# Substitutions in a minibinder against an Actinomycetes acyl dehydratase

The target is an acyl dehydratase from Actinomycetes, or possibly one domain of it.

Target sequence: MRTFASLDEVKAAKGEELGVTDWHLVTQEQVNLFADATEDHQWIHVDLDRAAKGPFGGPVAHGYLTLSMLAKFSGQLWTVGGLSMAVNYGLNKVRFPQPVLVGKRIRARGQLADVAENKMGLQVTVLITVEIEGEDKPGCVAESLALLVPQSG

Starting minibinder: WNAAEIEAYVRSMVESMLPELSEAEVDEEMASVAVQRALRRVSRKVEEEGLGDANRADMYRVVSEILLEEFAAQGEAGAPFAQAIRDLHW

All structures and outcomes here are computational predictions, and none has been tested experimentally.

## Trial 1: Y9F/A77G

Y9F/A77G is predicted to weaken binding, so the starting design remains the parent. Binder Y9, in helix 1, rests against target P55 and hydrogen-bonds to its backbone, while A77 in helix 5 has no consistent contact. The variant cannot be placed reliably on the target. Losing the tyrosine hydroxyl is a plausible cause, but glycine could also loosen helix 5.

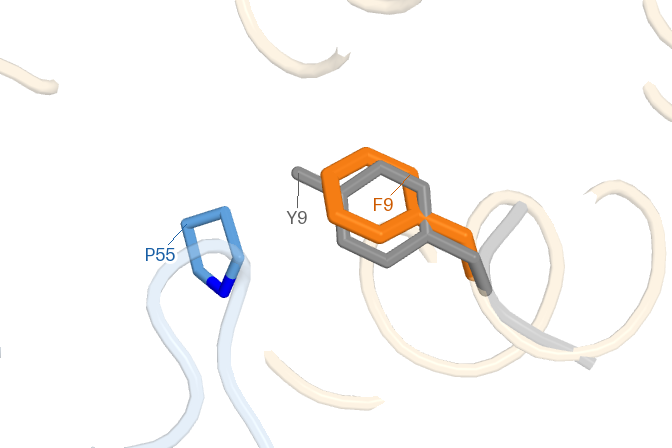
Y9F beside target P55, with the old side chain gray, the new one orange and the target blue. Here and below, any dashes link polar atoms that lie close in one sampled model; the text follows the consensus of the predictions, so the two can differ.

## Trial 2: Y60W

Y60W leaves predicted affinity about the same, and the parent stays. In helix 4, either ring lies against target P55 and F56. Elsewhere, binder N55 gains a hydrogen bond to target Q98 and binder E20 stops packing against target R50, changes that may offset each other.

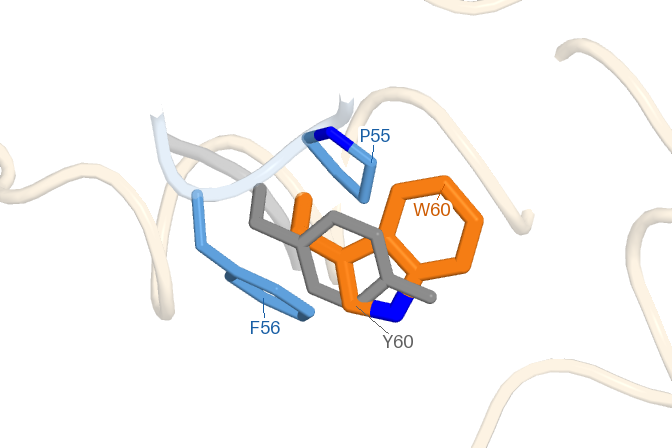
Y60W with target P55 and F56.

## Trial 3: H89M/W90M

H89M/W90M gives a large predicted loss and is dropped. At the parent's C-terminus, H89 only grazes target Q42, I44 and H45, whereas W90 nestles against F56, Q98 and P99. The variant has no dependable binding mode. A flexible methionine probably replaces the broad indole poorly, although either substitution could contribute.

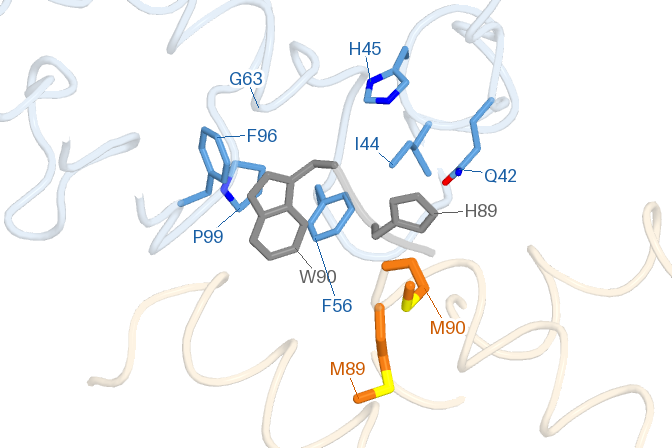
H89M/W90M overlaid on the parent's pose, near target Q42, H45, F56 and P99.

## Trial 4: E7R/M13V

E7R/M13V is predicted to strengthen binding and becomes the parent. Both positions lie in helix 1. Position 7 has no lasting target contact before or after, and V13 meets target P55 as methionine did.

Binder M17 now reaches target W43, and binder N55 hydrogen-bonds to target Q98 and E135. Binder E20 releases target R50, and the D87 backbone loses its bond to target Q42. The shorter valine may let the binder settle differently, but its effect cannot be separated from the charge reversal.

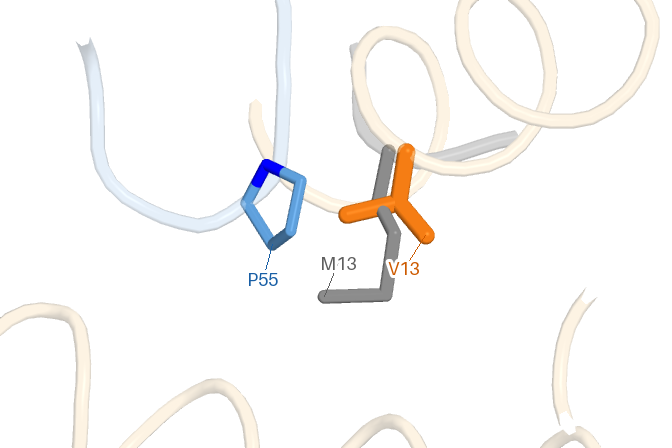
M13V next to target P55.

## Trial 5: Y9W/W90H

Predicted affinity is far lower with Y9W/W90H, so the parent is retained. The variant's position on the target is uncertain. Tryptophan at 9 adds bulk and removes the hydroxyl that likely bonds to the target P55 backbone. Histidine at 90 offers a smaller, more polar ring to target F56, Q98 and P99. Either could be responsible.

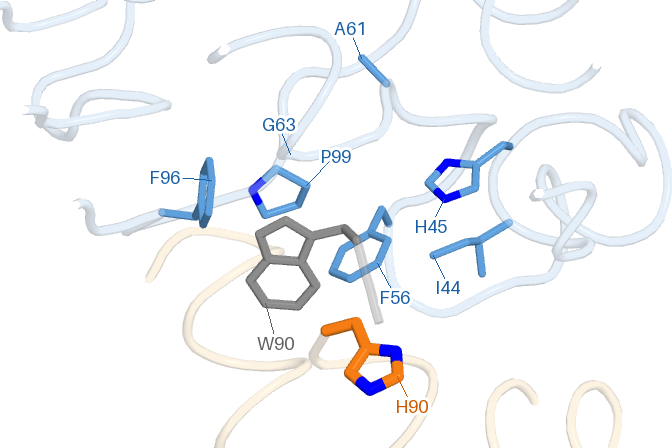
W90H superimposed on the parent's pose, with target residues including H45, F56, F96 and P99.

## Trial 6: S12Q/S16Q

S12Q/S16Q is computed to be unfavorable and is not kept. In helix 1, Q12 preserves serine's hydrogen bond to the target K53 backbone. Q16 keeps the contacts with target W43 and R50, adding contact with G54 and a further bond to R50.

The binder's E20 salt bridge and D87 backbone bond return, but V13, M17 and H89 lose their contacts with target P55, W43 and Q42, respectively. The longer side chains may prop the helix away from that nonpolar surface.

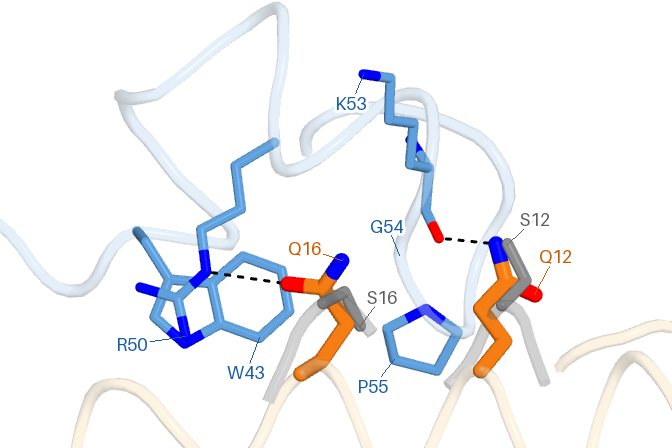
S12Q/S16Q among target W43, R50, K53, G54 and P55.

## Trial 7: N55H

N55H brings a predicted loss, leaving the parent unchanged. This binder loop asparagine hydrogen-bonds to target Q98 and E135, while histidine leans against K137 instead. Binder S12 and M17 also lose contacts, though E20 and D87 regain theirs. The small amide seems to offer a bonding geometry that the ring cannot reproduce.

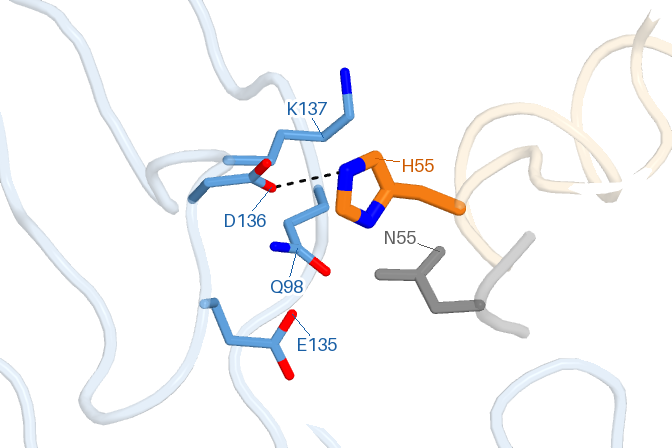
N55H with target Q98, E135, D136 and K137.

## Trial 8: H89F/W90H

H89F/W90H is computed to be strongly unfavorable and is discarded. In the parent, the H89 backbone bonds to target Q42 and W90 covers target F56, Q98 and P99. No trustworthy placement emerges for the variant. As in trials 3 and 5, losing W90 is the suspected cause, but it is not the only change.

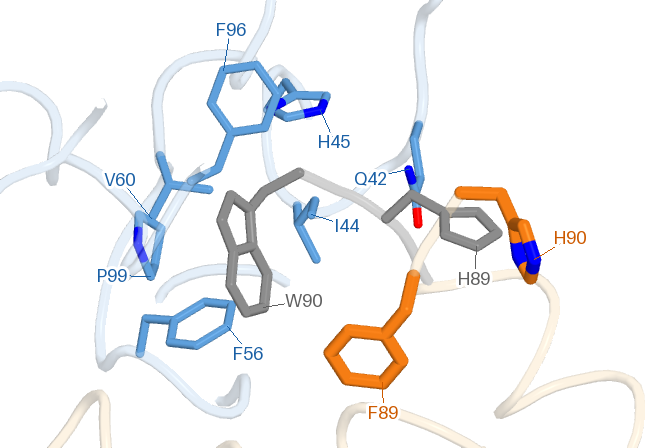
H89F/W90H laid over the parent's pose, near target Q42, I44, F56 and P99.

## Trial 9: H89Q

With H89Q, predicted binding is essentially unchanged, and the parent keeps histidine. The hydrogen bond to target Q42 survives, as is reasonable for one made by the binder's backbone. Binder E20 and D87 reconnect with target R50 and Q42, while binder S12 loses its bond to target K53.

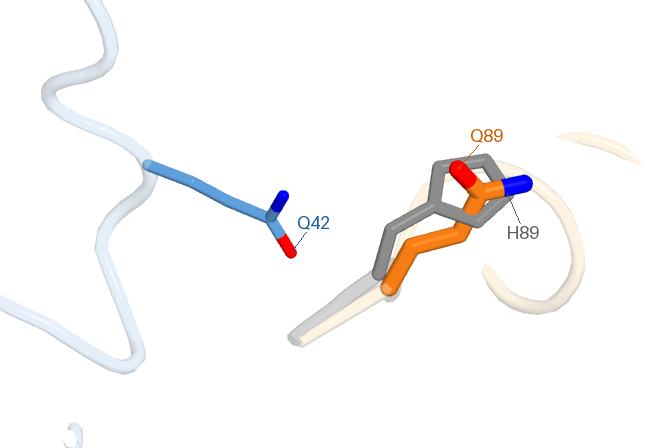
H89Q beside target Q42.

## Trial 10: H89F

H89F alone is predicted to weaken binding and is set aside. The backbone bond to target Q42 again persists, but binder N55 loses its bond to target E135. Position 89 may prefer a polar side chain, though its own contacts do not show why. The loss is smaller than in trial 8, which points to an added cost from W90H there.

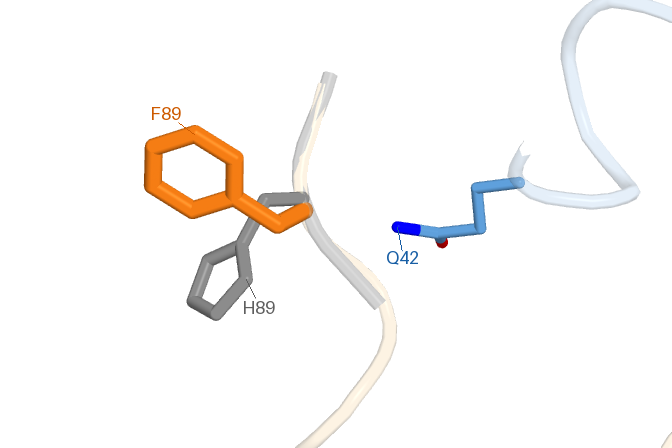
H89F beside target Q42.

## Trial 11: S12Y/W90N

A large predicted loss follows S12Y/W90N, and neither substitution is kept. The modelled complex is too uncertain to assign new contacts. Tyrosine may crowd the spot where S12 bonds to the target K53 backbone, and asparagine has little surface to replace W90 against target F56, Q98 and P99.

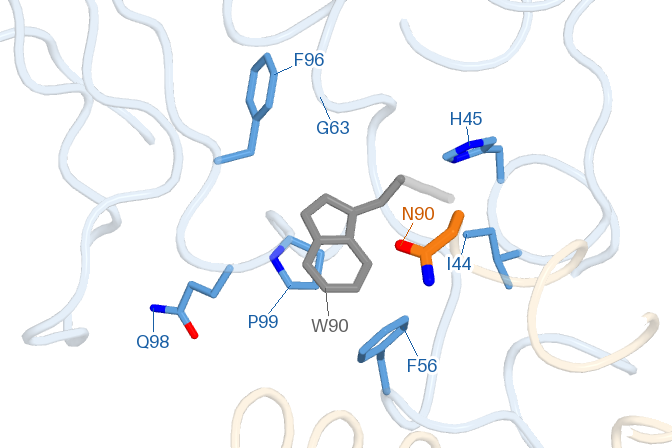
W90N overlaid on the parent's pose, near target F56, F96, Q98 and P99.

## Trial 12: N55F

N55F is predicted to weaken binding greatly, so the parent stands. Like histidine, phenylalanine trades the hydrogen bonds to target Q98 and E135 for contact with K137. Binder S12 loses its bond to target K53, and new bonds from binder R56 and D87 apparently do not compensate. A wholly nonpolar ring likely suits this polar patch even less than histidine does.

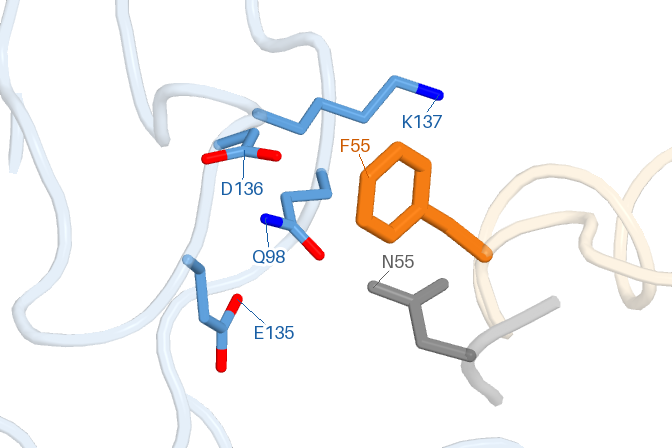
N55F with target Q98, E135, D136 and K137.

## Trial 13: Y60W

Y60W, now on the E7R/M13V parent, gives a large predicted gain and is carried forward. W60 sits against target P55 and F56 as tyrosine did, and binder M17 and L88 now also close around P55. The larger indole may complete a hydrophobic cluster around the proline. The same substitution is about neutral in trial 2, so its benefit appears to depend on E7R, M13V or both.

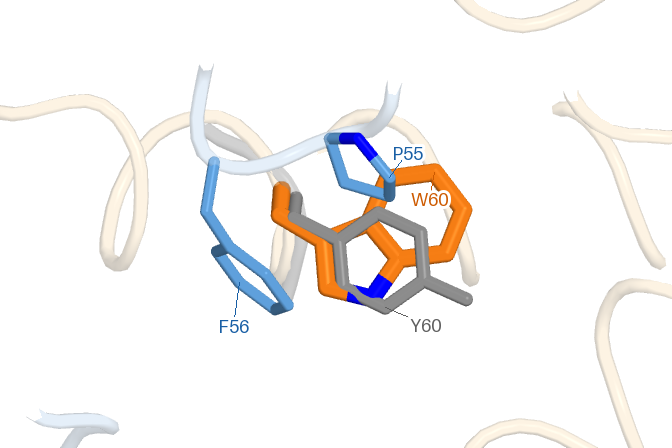
Y60W next to target P55 and F56.

## Trial 14: E15Y/W90Y

Predicted affinity is lower for E15Y/W90Y, which is not adopted. Position 15, in helix 1, only brushes target K53 with either side chain. Y90 retains contact with target Q98 and P99 and makes a main-chain hydrogen bond with G63, but no longer meets F56. Tyrosine may be too narrow to span the site, although E15Y could share the blame.

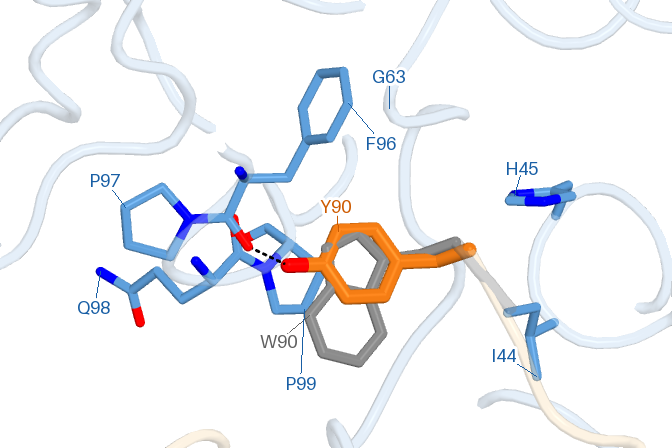
W90Y with target residues including G63, F96, Q98 and P99.

## Trial 15: D58P

D58P is computed to be highly unfavorable, and aspartate stays. Binder D58, in helix 4, forms a salt bridge with target K137, whereas proline makes no persistent contact. Losing the charge pair is the simplest explanation. Proline, which lacks a backbone NH, might also strain the helix that carries W60.

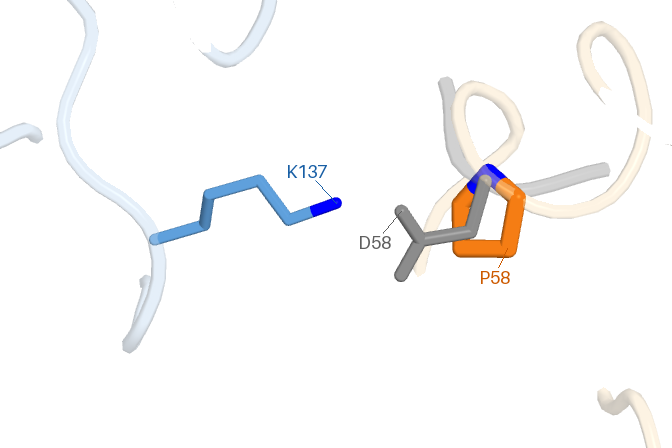
D58P near target K137.

## Trial 16: M17F

M17F raises predicted affinity and joins the parent. In helix 1, F17 keeps methionine's contacts with target W43 and P55 but loses the backbone bond to R50. Binder S12 switches from hydrogen bonding to packing against target K53, and binder L88 leaves target P55. A rigid aromatic ring probably fits the tryptophan and proline surfaces well enough to outweigh these losses.

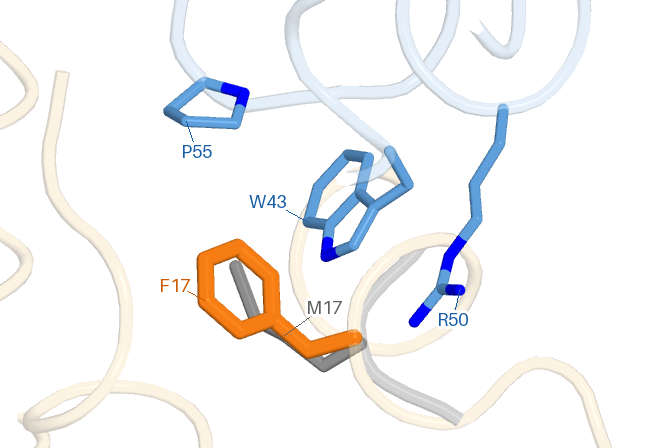
M17F with target W43, R50 and P55.

## Trial 17: V13K/D87L

V13K/D87L produces a large predicted loss and is rejected. In the parent, V13 only skims target K53 and P55, and D87 in helix 5 lightly touches target Q42. The variant has no reliable bound arrangement, which such slight contacts hardly explain. Lysine might bring unwelcome charge near target K53 and the hydrophobic cluster, or leucine might disturb the end of helix 5.

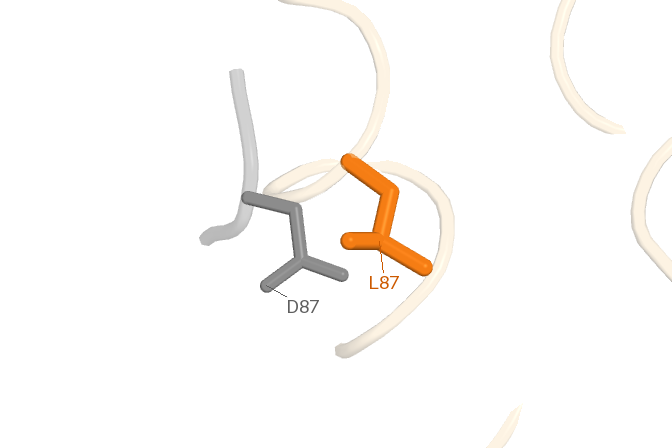
D87L superimposed on the parent's pose, with no target residue near enough to draw.

## Trial 18: S16R/R56N

S16R/R56N is predicted to weaken binding sharply, and the parent is kept. Binder S16 lies against target W43 and K53, with its backbone bonded to R50. Binder R56, in helix 4, contacts target F56 and G57. Where the variant would sit is unclear. Arginine at 16 could be crowded and repelled by target R50 and K53, while asparagine at 56 may be too short to preserve the packing.

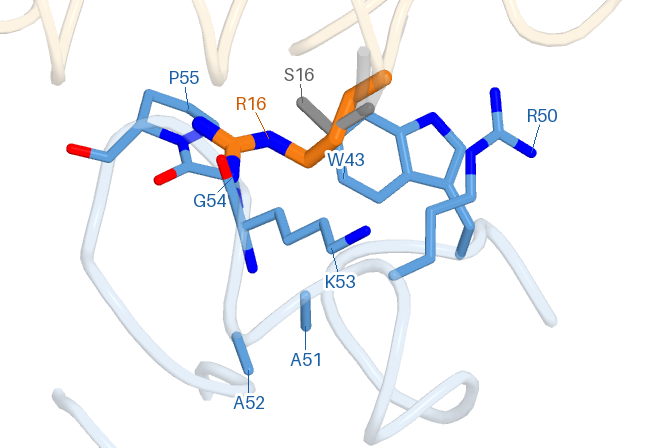
S16R laid over the parent's pose, near target W43, R50, K53 and P55.

## The resulting design

The best design is E7R/M13V/M17F/Y60W, with predicted binding far stronger than that of the starting design and a confidently modelled interface.

Final sequence: WNAAEIRAYVRSVVESFLPELSEAEVDEEMASVAVQRALRRVSRKVEEEGLGDANRADMWRVVSEILLEEFAAQGEAGAPFAQAIRDLHW

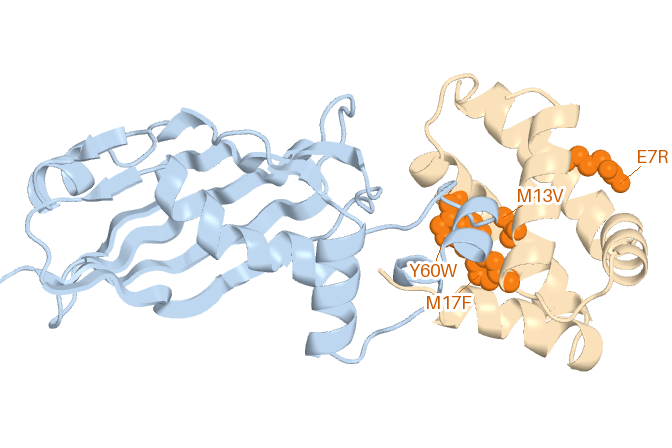
The whole final complex, with the target pale blue, the binder pale orange and the side chains that differ from the start as orange spheres.

## What this target wants from a binder

The predictions favor aromatic packing around target W43, P55 and F56. Binder F17 and W60 each improve predicted binding as single substitutions, though W60 does so only with E7R/M13V present. Binder Y9, R56 and L88 also cover this surface, with Y9 bonding to the target P55 backbone. Tryptophan is favored at position 90, where it spans target F56, Q98 and P99. Every replacement comes with a predicted loss, although each is paired with another substitution.

At the polar edge, the predictions favor asparagine at binder position 55 for target Q98 and E135, and aspartate at 58 for target K137. Binder position 89 bonds to target Q42 through its backbone and accepts histidine or glutamine. Small serines appear to suit positions 12 and 16, where helix 1 passes close to target R50 and K53.

On the binder, the predictions argue against histidine or phenylalanine at 55, proline at 58 and phenylalanine at 89. With less certainty, because the evidence comes from paired substitutions, they also discourage replacing Y9 or R56, enlarging S12 or S16, and introducing V13K/D87L.